Substitutions in a minibinder against cytosine-containing mismatch-binding protein 1

The target was cytosine-containing mismatch-binding protein 1 from Schizosaccharomyces pombe. Its site spanned several helices and loops, where lysines and arginines lay among hydrophobic patches.

Target sequence: MVFAIRIRQFHTTLVSAEKNGLQKLIPPRLKTIWNQMLVETKGAGNGPERFEMIRQKYKALTADEIQKYKNKLQEQFDAEKKRFMETLRSFTPTEIDSENRRRSKEAHSTGSRYYRLRHPDVPKKPSSAFILFYKELRNNPKLRQELGIPEAISTLVEETQNASKAWKELAEDKKKPFIDKSKALKEQYDKFMKEAGFR

Starting 80-residue minibinder: DDSFFNEDEVEEFYDEIGEVLDAEMKLQGVDFDEEIYQEALSALIDLFRAKFKNPDTPFTDQKVENLVRSFAKKYGVKIQ

This is the structural model for those sequences.
């Protein structure tokens, strides 16, 4: 299969290649150090010996080695994200919405998942009241203390459960500022989207 | 009617969600190649998205364990 788009390709072929590019476009994601070490050792053997070697190497990483990995992974991600965003900008918000609907329909019919795209010039939807509260919890130690949330290191799953439990138990008058802010942000978003012609 | 929820909000947690996946893979002794890893990561992100969308959604460490196990079974990933 011809891999490259040639300069002399006809307009129809060039447009078709760009459309196919959008259909296959996947958002880049920052790799973790563990994932990178799995990739780096892929040919080093099979089974438990390889995995144990990776585990020991991971545990032995110094602070400097961790930072070096993080910097390298961040640089790769930033470059991929830049190319991804440039590609998305070559399409209209309407074209991206159509592709998202196509992906959603296909995913539904096959019982699979899909990677949703967002045009760079279209703002993110505003946060829900719960997410505004969760973010406040993360950034406000006094609020966590008032609500009896442990300061001990916890997993993200545990943190999320603590936030949801605290939200459920929170008095309605204490929820109201977050509900009102979320509603106001949604109204601002809807107004912007209507005025900008995005929806 | 469309969801009010900001699905992009989960993006801020992607690195931390990846750490959750890495920890569970390490615990189970699972070695996913790049494509399987990214698919498993996307599925875990969807679990957090569902929890963020509806805080009453049950979401425990058991769901993370089951997710990794299901991907290992689905792709025949050999472990240990």
């Amino acid at each position: 299969m011809v891999f490259a788009i040639r300069i002399r390709q006809f307009h129809t072929t060039l447009v078709s290649a760009e459309k196919n590019g959008l259909q296959k476009l996947i958002p880049p994601r920052l790799k973790t150090i563990w994932n990178q070490m799995l990739v780096e050792t892929k040919g080093a053997g099979n089974g438990p010996e390889r995995f144990e070697m990776i585990r020991q190497k991971y545990k032995a990483l110094t602070a400097d080695e961790i930072q070096k990995y993080k910097n390298k992974l961040q640089e790769q991600f930033d470059a991929e994200k830049k190319r991804f965003m440039e590609t998305l900008r070559s399409f209209t918000p309407t074209e991206i919405d159509s592709e998202n609907r196509r992906r959603s329909k296909e995913a539904h019919s096959t019982g699979s998942r899909y990677y949703r795209l967002r045009h760079p010039d279209v703002p993110k939807k505003p946060s829900s009241a719960f997410i505004l509260f969760y973010k406040e919890l993360r950034n406000n130690p006094k609020l966590r203390q008032e609500l009896g949330i442990p300061e001990a290191i916890s997993t993200l799953v545990e943190e999320t459960q603590n936030a949801s439990k605290a939200w459920k138990e929170l008095a309605e008058d204490k929820k109201k500022p977050f509900i009102d802010k979320s509603k106001a942000l949604k109204e601002q978003y809807d107004k912007f989207m209507k005025e900008a012609g995005f929806r | 009617d469309d969801s009010f929820f900001n699905e992009d909000e989960v993006e801020e947690f992607y690195d931390e969600i990846g750490e959750v996946l890495d920890a569970e893979m390490k615990l189970q002794g699972v070695d996913f190649d790049e494509e399987i890893y990214q698919e498993a990561l996307s599925a875990l992100i969807d679990l957090f998205r569902a929890k963020f969308k509806n805080p009453d959604t049950p979401f425990t460490d058991q769901k993370v364990e089951n997710l990794v196990r299901s991907f290992a079974k689905k792709y025949g990933v050999k472990i240990q």

All structures and binding effects described here were computed, not measured.

Round 1 made S3->D in the binder's opening loop and S42->D in helix 2. S3 grazed target K125, and S42 grazed R113 and Y115. The pair was predicted to strengthen binding and became the current lead. D3 added no contact, but D42 formed salt bridges with target R29 and R113 and a hydrogen bond with Y115. Charge pairing there probably helped, although neither substitution was tested alone.

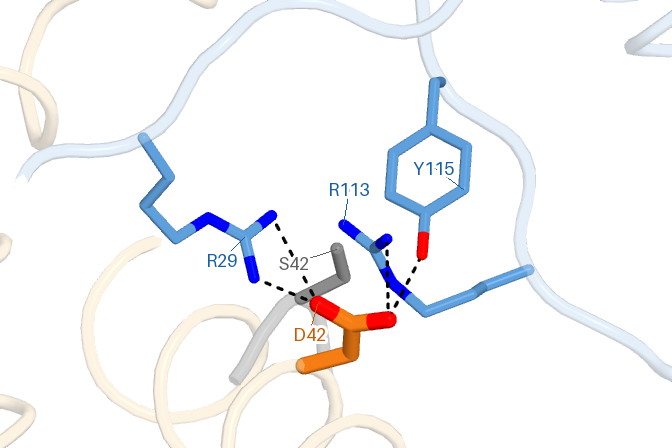
S42->D beside target R29, R113 and Y115, with the old side chain gray, the new one orange and target residues blue. The close-ups each come from a single predicted structure, whose polar contacts are dashed; some don't hold up in repeat predictions, and the text doesn't count them.

Round 2 tried D15->P in helix 1, where the aspartate rested against target L30. It was predicted to be advantageous and was carried forward. Proline kept the contact, and its nonpolar ring may have suited leucine better than a carboxylate did.

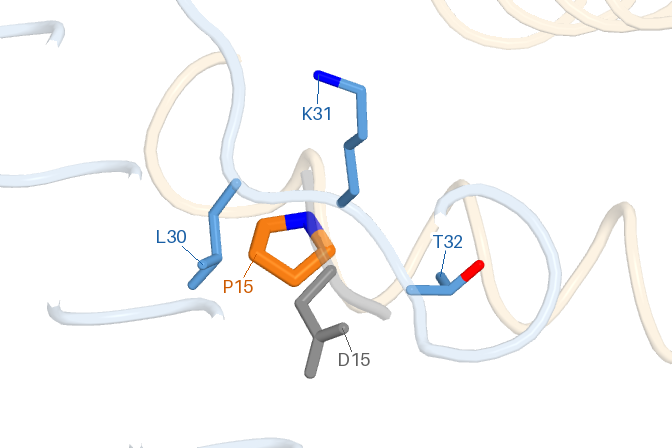
D15->P beside target L30, K31 and T32.

Round 3 tested K26->E in helix 1, at a lysine then lacking a steady target contact. Predicted binding was essentially unchanged, and the current lead stayed. The glutamate also found no partner, which may explain the indifference to charge.

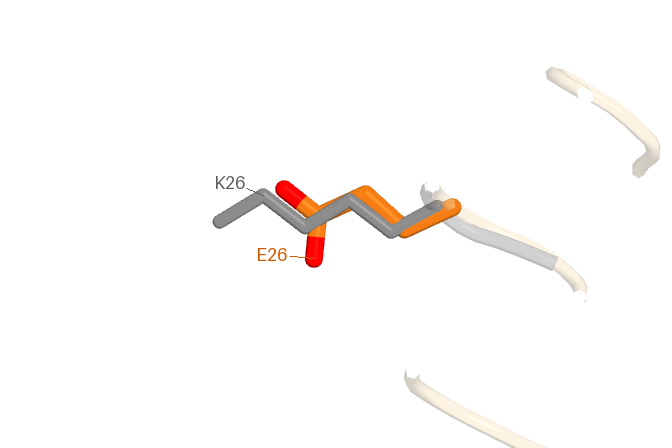
K26->E, with no target residue close enough to draw.

Round 4 combined E9->D in helix 1, D31->L in the following loop and F52->L in helix 2. On the target, E9 contacted S127, I131 and K135; D31 met F51 and R55; and F52 touched I131, Y134 and T160. The set was predicted to strengthen binding slightly and became the current lead. D9 kept its partners, L52 lost T160, and L31 exchanged the R55 salt bridge for packing against L38, R50 and F51. That hydrophobic fit may have helped, but its share could not be separated.

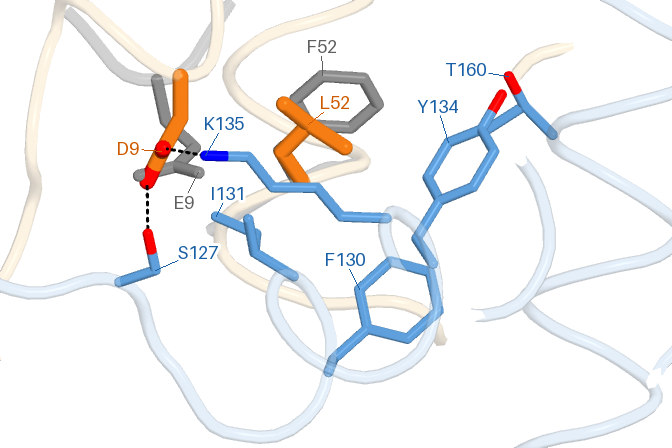
E9->D and F52->L near target S127, I131, Y134, K135 and T160.

Round 5 made D8->E and D9->W in helix 1. D8 formed salt bridges with target R118 and K124, while D9 bonded to S127 and K135. The pair was predicted to weaken binding and was dropped. E8 retained only R118, and W9 merely brushed I131, suggesting that the lost polar contacts mattered.

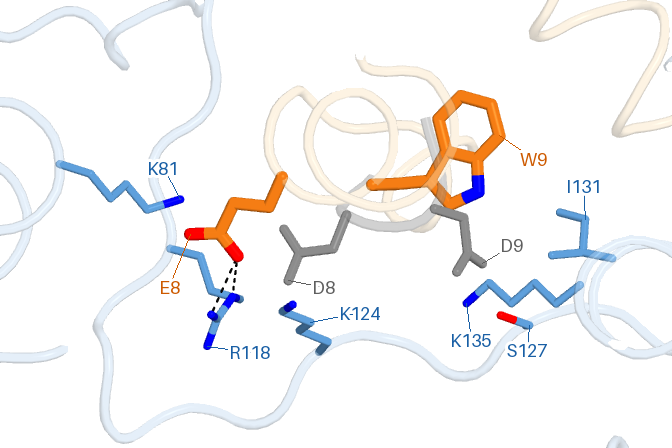
D8->E and D9->W near target R118, K124, S127, I131 and K135.

Round 6 introduced F4->D in the opening loop, where the ring lay against target P126 and K186. It was predicted to be tolerated, leaving the current lead in place. A new salt bridge with K186 perhaps offset the lost packing.

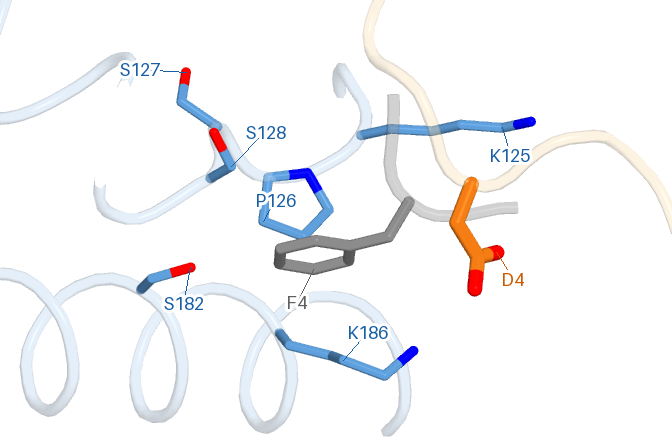
F4->D near target K125, P126 and K186.

Round 7 combined D9->W with D33->Q and E34->H around the start of helix 2. D9 engaged target S127, I131 and K135, D33 paired with R50, and E34 contacted N35 and V39. The set was predicted to be severely damaging and was discarded. The binder could not be placed reliably, so new contacts were unknown. Removing three acids facing a basic target was a plausible cause.

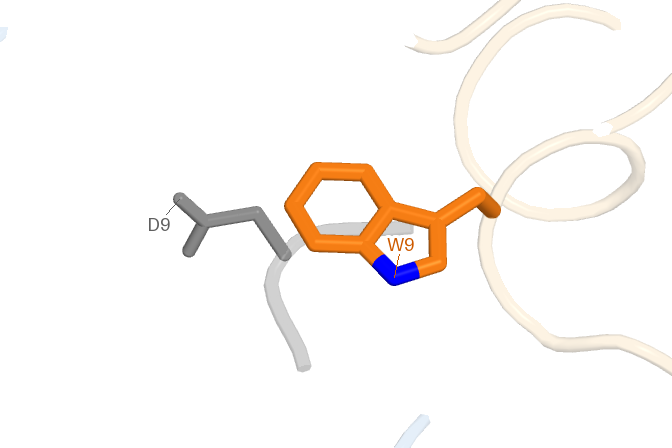
D9->W, with the old binder laid onto the new pose and no target residue close enough to draw.

Round 8 tried E11->Q in helix 1, where the glutamate skimmed target K81. The prediction was neutral, and the substitution was not kept. Q11 had no steady contact, consistent with a peripheral position.

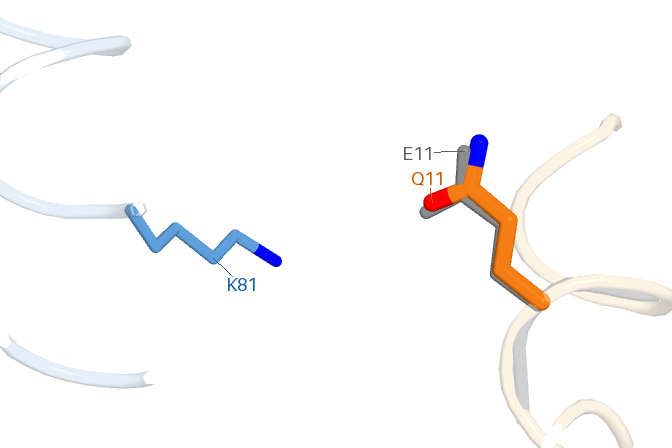
E11->Q near target K81.

Round 9 combined F4->D, K26->M and, in helix 2, Q38->E. F4 touched target P126 and K186, K26 now rested on W34, and Q38 hydrogen-bonded to R29. The set was predicted to be tolerated but did not replace the current lead. D4 made only glancing contacts, M26 reached W34 and Y58, and E38 formed a salt bridge with R29 and a hydrogen bond with N35. Gains and losses may have cancelled.

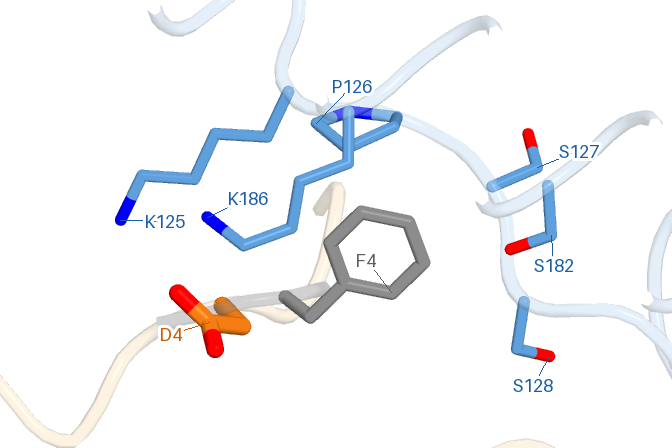
F4->D beside target K125, P126 and K186.

Round 10 made D2->Y and F4->S in the opening loop and I45->W in helix 2. D2 had no steady partner, F4 met target P126 and K186, and I45 grazed R29. Binding was predicted to weaken, so none was kept. Y2 hydrogen-bonded to the backbone of target Y114 and Y115, S4 lost the ring's packing, and W45 gained nothing. A shifted loop or poorly accommodated tryptophan could have been responsible.

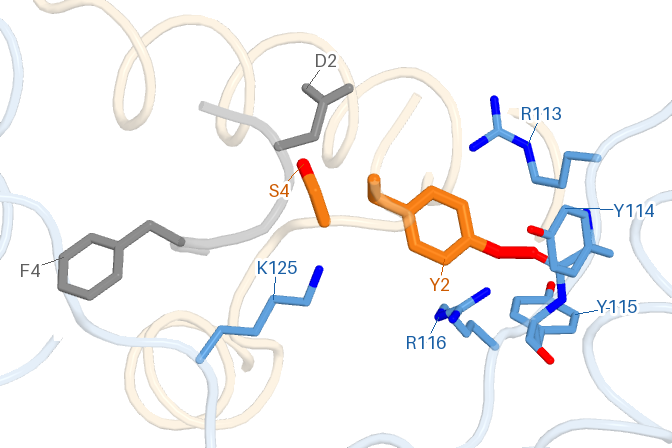
F4->S and D2->Y near target Y114, Y115 and K125, with the old binder laid onto the new pose.

Round 11 tested K26->M alone, at the lysine touching target W34. It was predicted to be damaging and was dropped. Methionine kept W34 and added Y58, so local contacts did not explain the result. Binder F4 lost its usual packing, but that loss had been tolerated before.

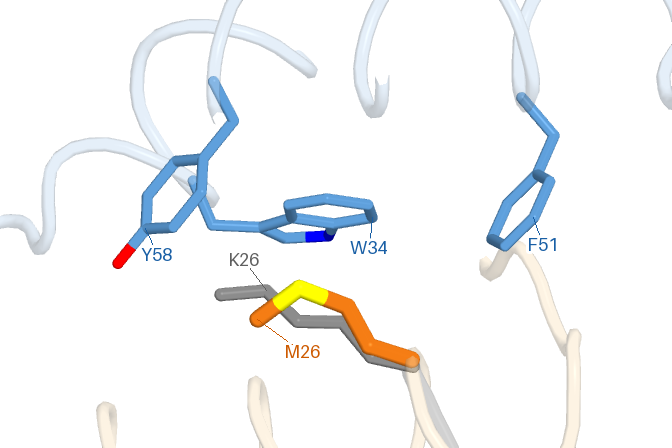
K26->M beside target W34, F51 and Y58.

Round 12 combined D3->W with F13->E and E19->N in helix 1. D3 made a backbone hydrogen bond with target K125, F13 nestled against Y134, R138 and L156, and E19 touched T32. The set was predicted to weaken binding greatly and was rejected. No dependable bound arrangement emerged. Putting a charge into F13's largely hydrophobic setting was a likely cost, though it was not isolated.

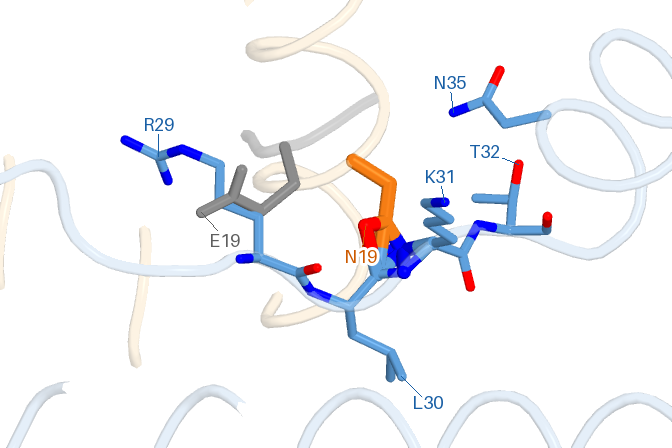
E19->N near target K31, T32 and N35, with the old binder laid onto the new pose.

Round 13 made Y14->Q in helix 1, G29->I in the following loop and I45->D. Y14 lay against target R29, while G29 and I45 only brushed F51 and R29, respectively. Predicted binding held level, and the current lead remained. Q14 kept R29 and added a backbone hydrogen bond, D45 paired with that arginine, and I29 packed against F51. Lost packing by binder F4 and F5 may have offset these additions.

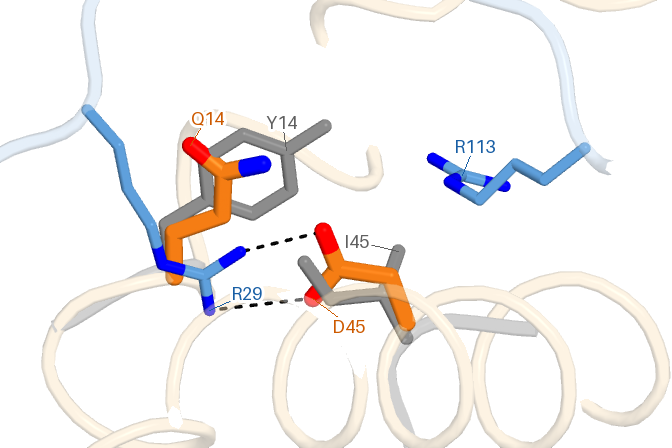
Y14->Q and I45->D near target R29 and R113.

Round 14 combined F4->Y, K51->S in helix 2 and D56->G in the next loop. F4 touched target P126 and K186, K51 contacted T160 and S164, and D56 grazed K168. The set was predicted to be tolerated, without being adopted. Y4 hydrogen-bonded to target D190, perhaps compensating for S51 and G56 making only faint contacts.

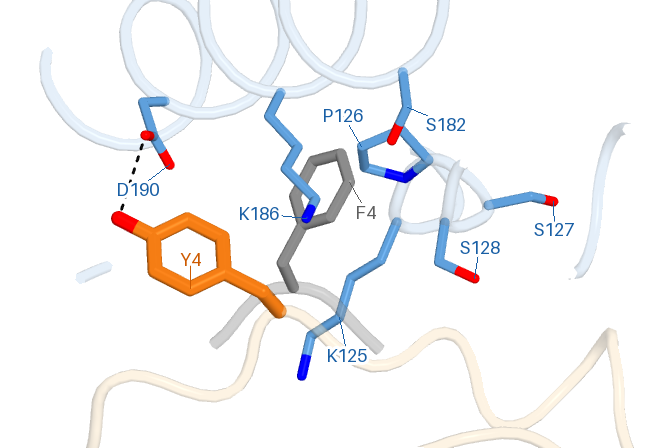
F4->Y near target P126, K186 and D190.

Round 15 tried D8->W and E19->T, where D8 paired with target R118 and K124 and E19 rested on T32. The pair was predicted to be damaging and was set aside. W8 packed against P28, K81, F84 and K124, while T19 scarcely reached T32. The added packing apparently could not repay the lost salt bridges and looser T32 contact.

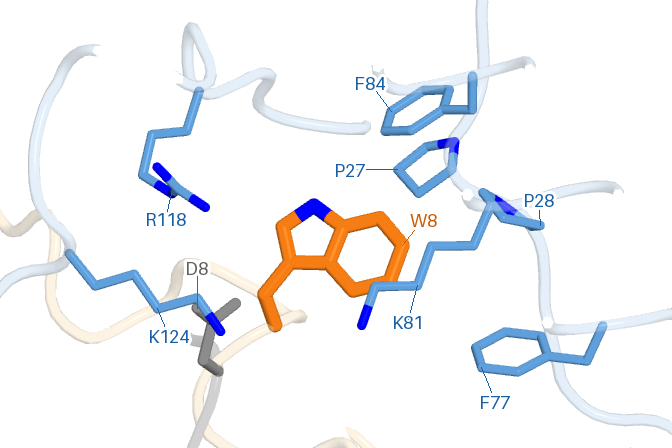
D8->W near target P28, K81, F84, R118 and K124.

Round 16 combined F4->D, D22->S in helix 1 and Q38->D. F4 met target P126 and K186, D22 hydrogen-bonded to T32, and Q38 to R29. Binding was predicted to weaken, and the current lead stood. D4 made only light contacts, D38 bonded to R29 and N35, and S22 kept a W34 contact but lost T32. Since F4->D alone had been tolerated, suspicion fell on the other two, particularly D22->S.

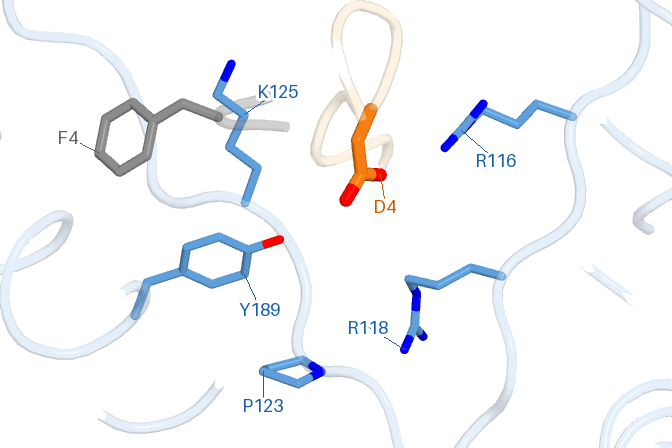
F4->D near target R116, R118, K125 and Y189, with the old binder laid onto the new pose.

The best design overall came from round 4 and carried S3->D, E9->D, D15->P, D31->L, S42->D and F52->L. It was predicted to bind far more strongly than the start.

Final sequence: DDDFFNEDDVEEFYPEIGEVLDAEMKLQGVLFDEEIYQEALDALIDLFRAKLKNPDTPFTDQKVENLVRSFAKKYGVKIQ

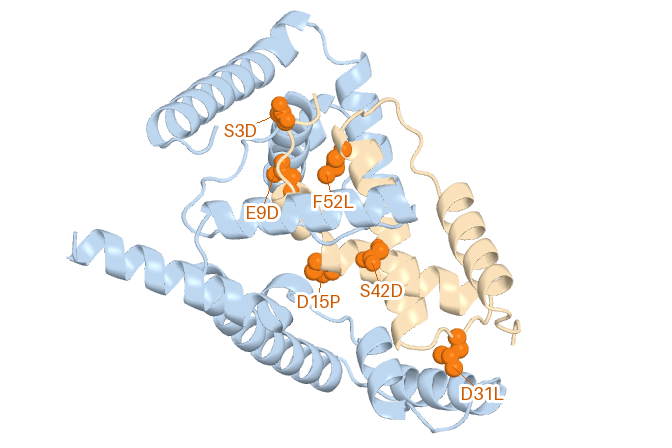
The final complex, with the target pale blue, the binder pale orange and side chains that differ from the start as orange spheres.

The predictions favored a binder with acids facing the target's basic residues: D8 at R118 and K124, D9 at K135, and D42 near R29 and R113. They also favored nonpolar side chains, with P15 on target L30, F13 on Y134 and L156, L31 on L38 and F51, and L52 on I131 and Y134. Only the proline's benefit was isolated, so the other preferences remained inferences. Binder positions 4 and 11 accepted some change, and extra contacts alone did not ensure a predicted gain. The predictions argued against K26->M alone, and against combinations that put tryptophan at 8, 9 or 45, placed a charge at 13, or removed the acids at 22, 33 and 34.